# Variants of a Minibinder Against Enoyl-CoA Hydratase 2

The target is enoyl-CoA hydratase 2 from Basidiomycota.

Target sequence: MSDFKSTAIFKQIQEGLAGFPENERKNLQKKTNAVFEFHVKNAGGKELVQTIDLKKDATVYEGPAKGKADCIINLGDDTFADLADGKLNGQKAFMSGKLKVKGNIMLATKLDAVLKAQKSKA

Starting minibinder sequence: SEERERREHDEEVFRFLKKNLRKFRRAVRRSPLRRNPEVRRALRQARKDMRYVLRMKREGKYDLQNPEVRRIADRLLSSLQVILDHLLDQ

Structure prediction before any mutation:
Amino acid sequence: MSDFKSTAIFKQIQEGLAGFPENERKNLQKKTNAVFEFHVKNAGGKELVQTIDLKKDATVYEGPAKGKADCIINLGDDTFADLADGKLNGQKAFMSGKLKVKGNIMLATKLDAVLKAQKSKA
Amino acid sequence: SEERERREHDEEVFRFLKKNLRKFRRAVRRSPLRRNPEVRRALRQARKDMRYVLRMKREGKYDLQNPEVRRIADRLLSSLQVILDHLLDQ
Repeated sequence: MSDFKSTAIFKQIQEGLAGFPENERKNLQKKTNAVFEFHVKNAGGKELVQTIDLKKDATVYEGPAKGKADCIINLGDDTFADLADGKLNGQKAFMSGKLKVKGNIMLATKLDAVLKAQKSKA
Repeated sequence: SEERERREHDEEVFRFLKKNLRKFRRAVRRSPLRRNPEVRRALRQARKDMRYVLRMKREGKYDLQNPEVRRIADRLLSSLQVILDHLLDQ
């Protein structure tokens, strides 16, 4: 039983990135060119940390960024799920305070493109 | 408190908008994008919207719960995103 909706979503993003045609993967990397470190909290106060590296490789892994994160994003598990479902966009989430961002805040406005990778599995 | 946290967030957004407009304006000036019609329009809109936000800040009326202020700040951020997309395509 998962304590986080985000766990499955991160796995789907990983699978989506692996299944991208090379040109689509490279286009996503070009448009983001960043390492995103996510700190996701659930209702029980537990934290999940995962990193999406779209700078060097197109990979998802557990834990904090192995190098420098361009963007460290703190958010709730429900907020992450809403972003992934398209019910909320990154700009609105940031402006309403549902995202707390350290580093390059403009990268938070690119989250929609990053999270759409879960929908690219073929 | 929740109101203190909300005001701190409003201030964070203000500094973010101001800093990035300055940064993007400088970057555009130093590139062929300075002649790009879409970038020029976005930059003009962003500058106009930033002047409004600065006025509200000076008058003590900068509050993202105010729908008019929120709409202008959102439009400013959207203009910055247009500029960023062009800068990343360089």

All structures and binding outcomes described here are computational predictions, and none has been measured.

## 1. H9F and A73F

The first step combines H9F in binder helix 1 with A73F in helix 3. His9 hydrogen-bonds to the backbone of target Phe94 and Met95 and rests against Phe94 and Gly97, while Ala73 only grazes target Met95. The pair is expected to weaken binding greatly, so the starting design remains the current lead. The variant cannot be placed reliably on the target. Phenylalanine's inability to make histidine's hydrogen bonds may matter, but neither mutation is tested alone.

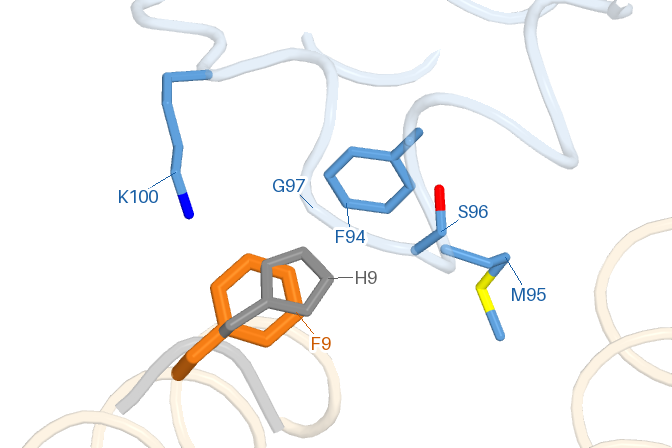
H9F, with the variant laid onto the earlier design's pose, showing the old side chain in gray, the new in orange and target Phe94, Met95 and Gly97 in blue. Throughout, dashed lines are the polar contacts of just the one model drawn; the text counts only contacts that most of the models share.

## 2. R70F

R70F replaces a helix 3 arginine that lies against target Met95. In the model, it makes the binder far stickier toward the target, and the variant becomes the current lead. Phe70 contacts target Met95 and Ser96. Binder Asp74 gains a hydrogen bond to target Gln91 and a salt bridge with Lys92, and binder Gln81 reaches target Met106. The benefit may come from seating a ring against methionine, removing a positive charge near target Lys92, or both.

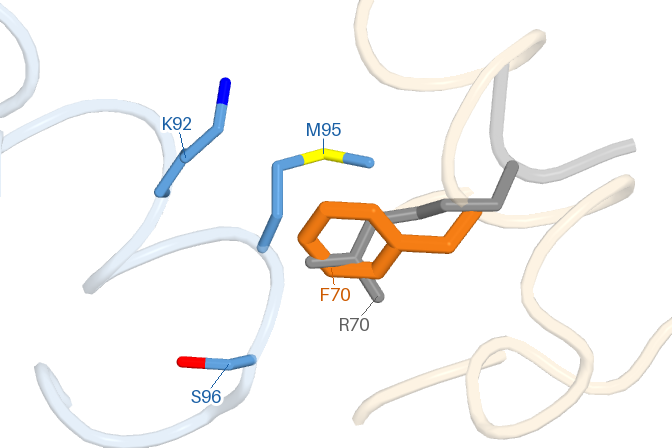
R70F with target Lys92, Met95 and Ser96.

## 3. F70G

F70G removes the ring that covers target Met95 and Ser96. The predicted effect is a much looser hold, and Phe70 stays. Gly70 makes no lasting contact, and binder His9, Phe16 and Asp74 lose interactions with target Gly97, Phe94 and Lys92, respectively. Glycine probably costs both packing and helix stability here.

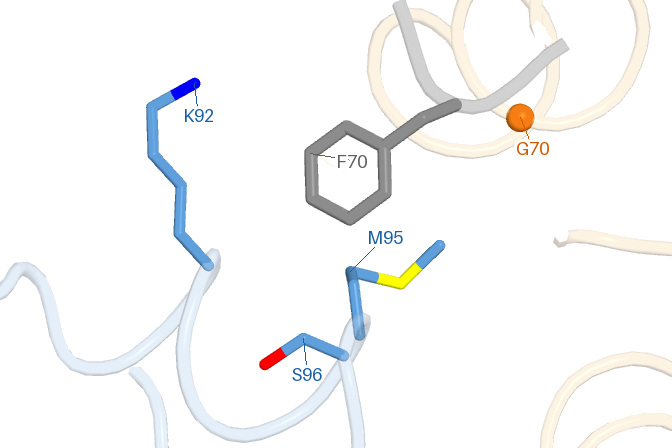
F70G with target Lys92, Met95 and Ser96.

## 4. D74L

D74L alters the helix 3 aspartate that hydrogen-bonds to target Gln91 and pairs with the charge of Lys92. The variant shows no real gain or loss in computed binding and is set aside. Leu74 leans on the same target residues, and binder Leu64 meets target Met95. Nonpolar packing may compensate for the lost polar bonds.

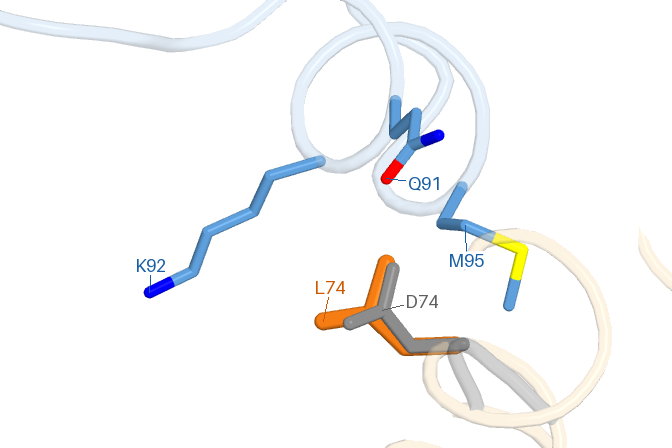
D74L with target Gln91, Lys92 and Met95.

## 5. S78K

S78K puts lysine in place of a helix 3 serine hydrogen-bonded to target Gln91. It is expected to weaken binding sharply and is dropped. Lys78 hardly reaches that glutamine, although binder Glu12 gains contact with target Ile105. A short hydroxyl side chain seems to fit a bonding geometry that a long, charged one cannot.

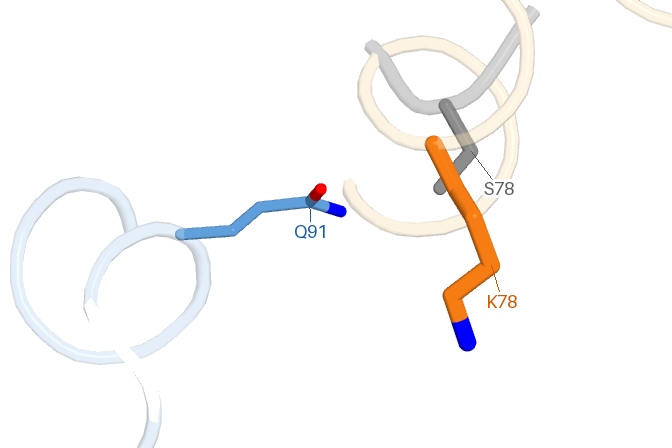
S78K with target Gln91.

## 6. D85I

D85I replaces the helix 3 aspartate that forms a salt bridge with target Lys110. The modelled binder is about as sticky as before, and Asp85 is retained. Ile85 has no persistent target contact. The bridge apparently contributes little, as is common for ion pairs exposed to water.

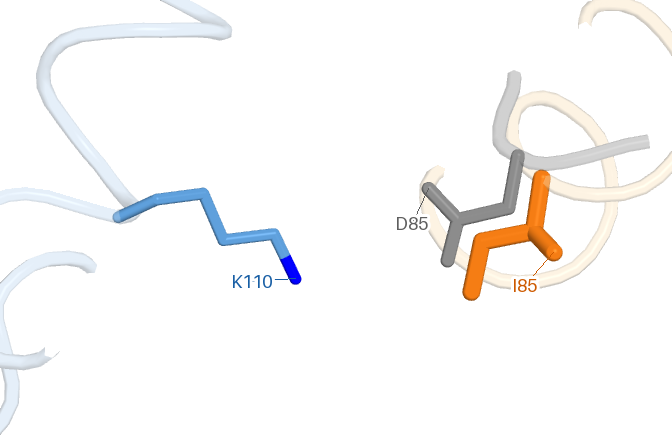
D85I with target Lys110.

## 7. F70Y

F70Y adds a hydroxyl to the binder ring lying on target Met95 and Ser96. The predicted hold is looser, so the current lead stands. Tyr70 keeps target Met95 but loses Ser96, and the bridge from binder Asp74 to target Lys92 disappears. Binder Gln81 gains a hydrogen bond to the backbone of target Thr109. The longer ring may sit less comfortably on this patch.

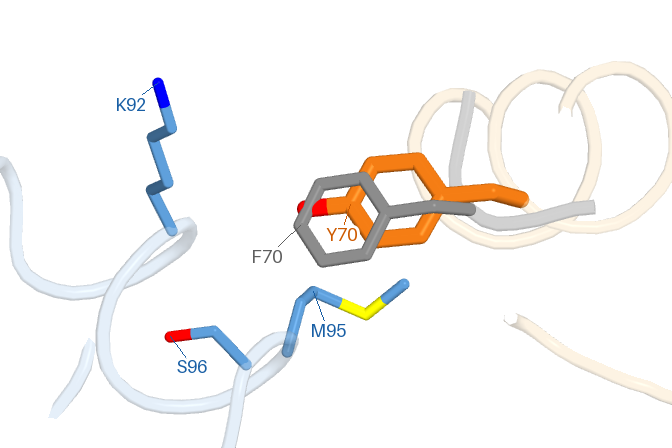
F70Y with target Lys92, Met95 and Ser96.

## 8. F24Y

F24Y makes the same substitution in helix 1, where Phe24 touches target Met106. The variant brings neither gain nor loss in predicted binding and is not kept. Tyr24 preserves the contact, suggesting that the hydroxyl has room but nothing useful to do.

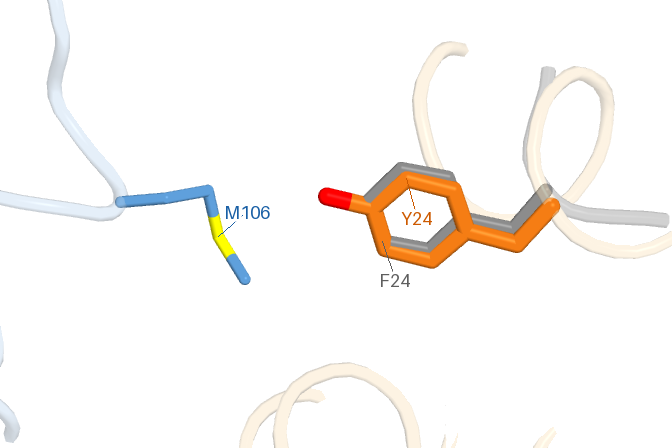
F24Y with target Met106.

## 9. F16I and F70L

This step exchanges two binder rings for branched side chains through F16I and F70L. Phe16, in helix 1, contacts target Phe94, Ile105 and Met106, while Phe70 covers target Met95 and Ser96. The combination is expected to weaken binding substantially and is rejected.

Ile16 loses target Met106, and Leu70 loses target Ser96. Binder His9 and Gln81 also give up interactions with target Gly97 and Met106, respectively, although binder Leu77 gains target Phe94. Reduced packing is a plausible cause, but the loss cannot be assigned to either mutation.

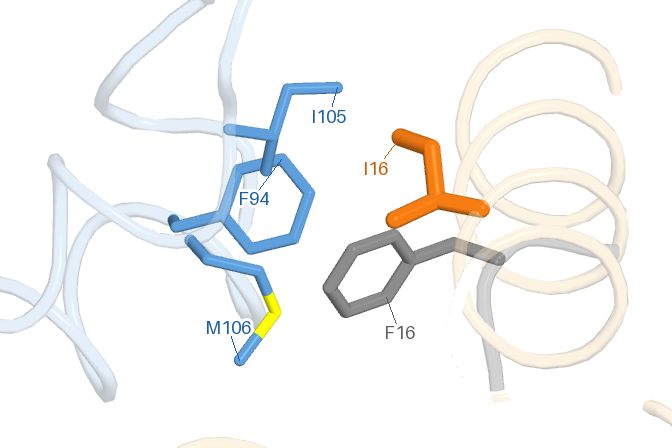
F16I with target Phe94, Ile105 and Met106.

## 10. H9M and D74Q

H9M and D74Q alter polar contacts on binder helices 1 and 3. His9 hydrogen-bonds to the backbone of target Phe94, Met95 and Gly97, and Asp74 engages target Gln91 and Lys92. Together the mutations render the binder far less sticky in the prediction, and neither is kept. No dependable bound arrangement emerges. Since position 74 tolerates leucine, suspicion falls on the loss of histidine, though this remains an inference.

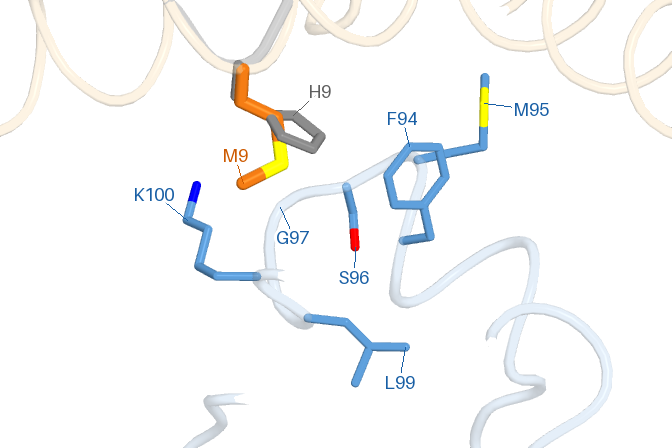
H9M, with the variant laid onto the earlier design's pose, near target Phe94, Met95, Gly97 and Lys100.

## 11. H86F

H86F changes a helix 3 residue with no stable target contact. The computed hold is neither appreciably tighter nor looser, and His86 stays. Phe86 also fails to engage the target, so its hydrophobic surface presumably goes unused.

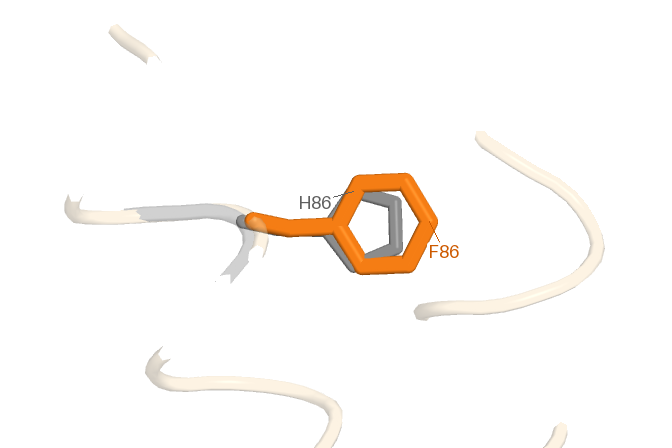
H86F, with no target residue close enough to be drawn.

## 12. F16G

F16G deletes the helix 1 side chain that sits against target Phe94, Ile105 and Met106. The variant is a keeper: it is predicted to bind better and becomes the current lead.

Gly16 only brushes target Ile105, but binder Leu77 now reaches target Phe94 and Thr109, and binder Leu64, in a loop, meets target Met95. Binder His9 loses its bond to target Gly97, and binder Gln81 leaves target Met106. Removing the bulky ring may let other parts of the binder settle more favorably, outweighing the lost contacts.

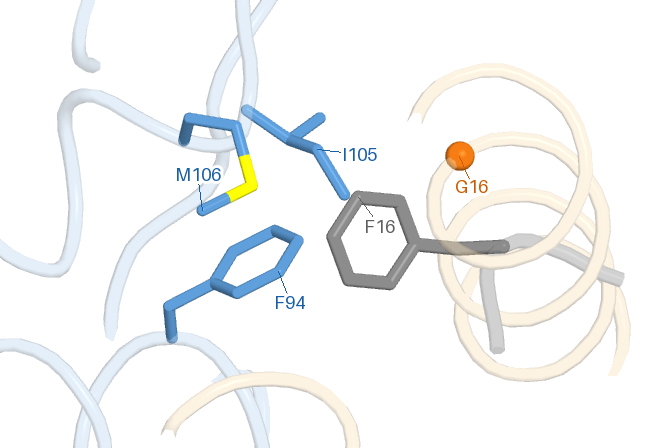
F16G with target Phe94, Ile105 and Met106.

## 13. F70E

F70E introduces an acid where binder Phe70 now touches target Lys92, Met95 and Ser96. It is expected to leave binding about as it is, and Phe70 is retained. Glu70 contacts only target Met95, which gains binder Asp74 as a partner and loses binder Leu77. A negative charge near target Lys92 may offset the reduced packing, although no salt bridge from Glu70 appears. With Gly16 present, a ring here seems dispensable.

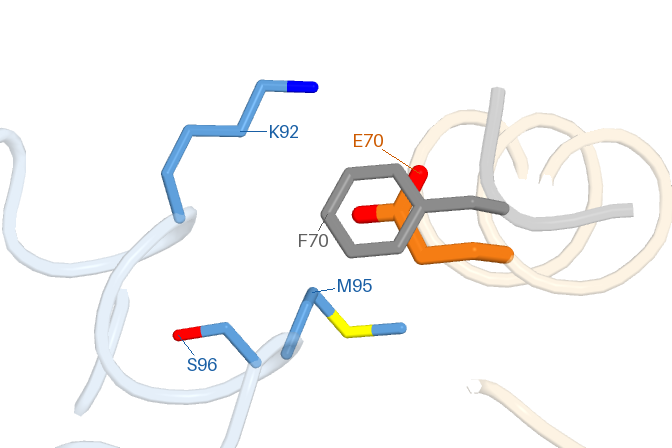
F70E with target Lys92, Met95 and Ser96.

## 14. L88Y

L88Y enlarges a residue near the end of helix 3 that rests on target Lys31. It leaves the modelled binder about equally sticky and is not adopted. Tyr88 meets the same lysine, whose flexible chain probably accommodates either partner.

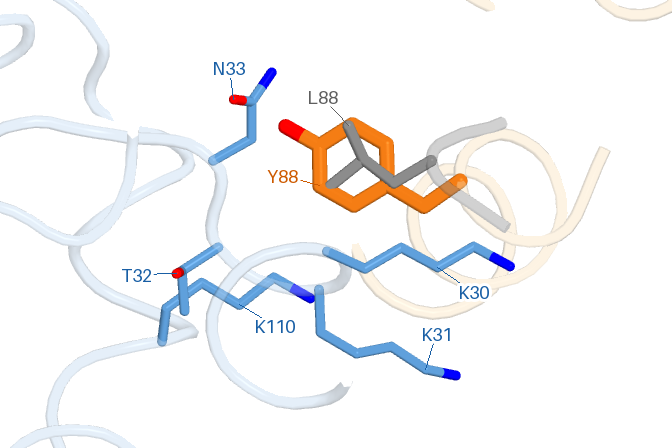
L88Y with target Lys30, Lys31, Asn33 and Lys110.

## 15. A73I

A73I extends the helix 3 alanine that lies just within reach of target Met95. The predicted hold is essentially unchanged, so Ala73 stays. Ile73 and binder Asp74 both settle against that methionine, but binder Val13, Asp74 and Leu77 lose packing with target Met95, Lys92 and Phe94, respectively. The extra bulk appears simply to redistribute contact.

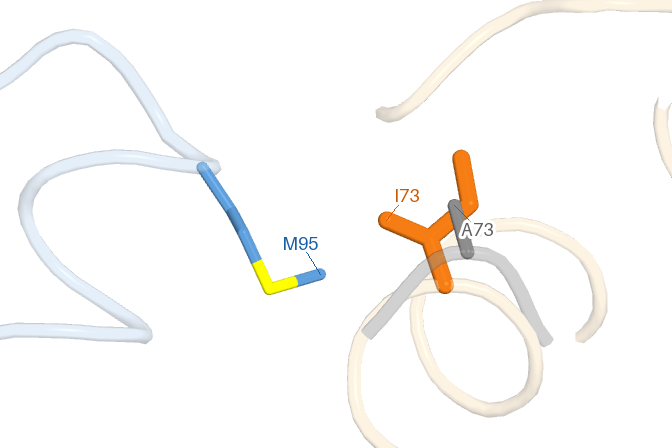
A73I with target Met95.

## 16. E12V and Q81A

This step pairs E12V in helix 1 with Q81A in helix 3. Glu12 skims target Val101 and Ile105, and Gln81 lies against target Thr109. The variant is predicted to bind better, and both mutations are kept. Val12 remains marginal, Ala81 still contacts target Thr109, and binder Asp74 gains packing with target Met95. These contacts do not clearly explain the gain, and neither mutation can be credited alone.

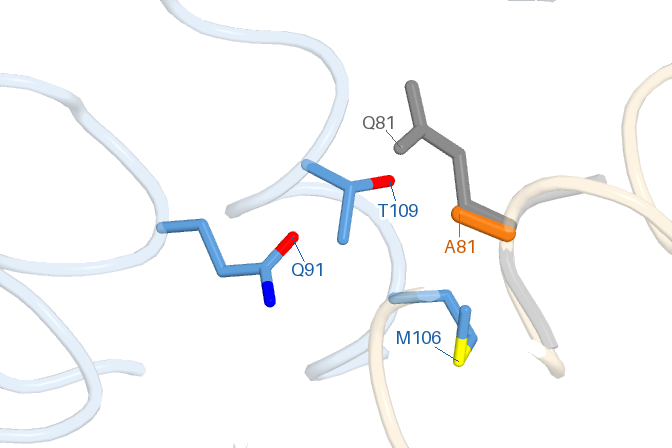
Q81A with target Gln91, Met106 and Thr109.

## What the predictions favor

The best design carries E12V, F16G, R70F and Q81A. Its interface is modelled with confidence, and it is predicted to bind far better than the starting design.

Final sequence: SEERERREHDEVVFRGLKKNLRKFRRAVRRSPLRRNPEVRRALRQARKDMRYVLRMKREGKYDLQNPEVFRIADRLLSSLAVILDHLLDQ

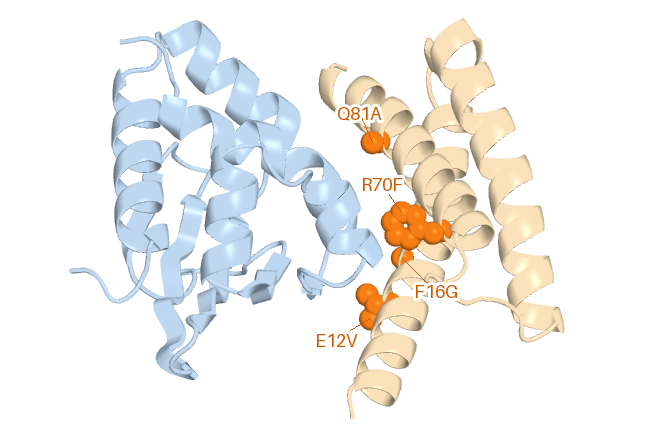
The final complex, with the target in pale blue, the binder in pale orange and side chains that differ from the start as orange spheres.

The predictions favor nonpolar coverage of target Phe94, Met95 and Met106. Binder Val13, Leu64 and Phe70 gather around target Met95, binder Phe24, Leu80 and Leu84 meet target Met106, and binder Leu77 spans both patches. At binder position 70, phenylalanine outperforms arginine, glycine and tyrosine, while glutamate matches it once Gly16 is present. Glycine is preferred to phenylalanine at position 16, and Val12 and Ala81 are favored as a pair.

The polar contacts to preserve are binder Ser78 with target Gln91 and, less certainly, binder His9 with the backbone around target Phe94. The salt bridges of binder Asp74 and Asp85 each appear replaceable, and larger side chains at binder positions 24, 73, 86 and 88 offer no predicted advantage. The choices to avoid are lysine at 78, arginine, glycine or tyrosine at 70, the pairing of Ile16 with Leu70, and probably nonpolar replacements for His9.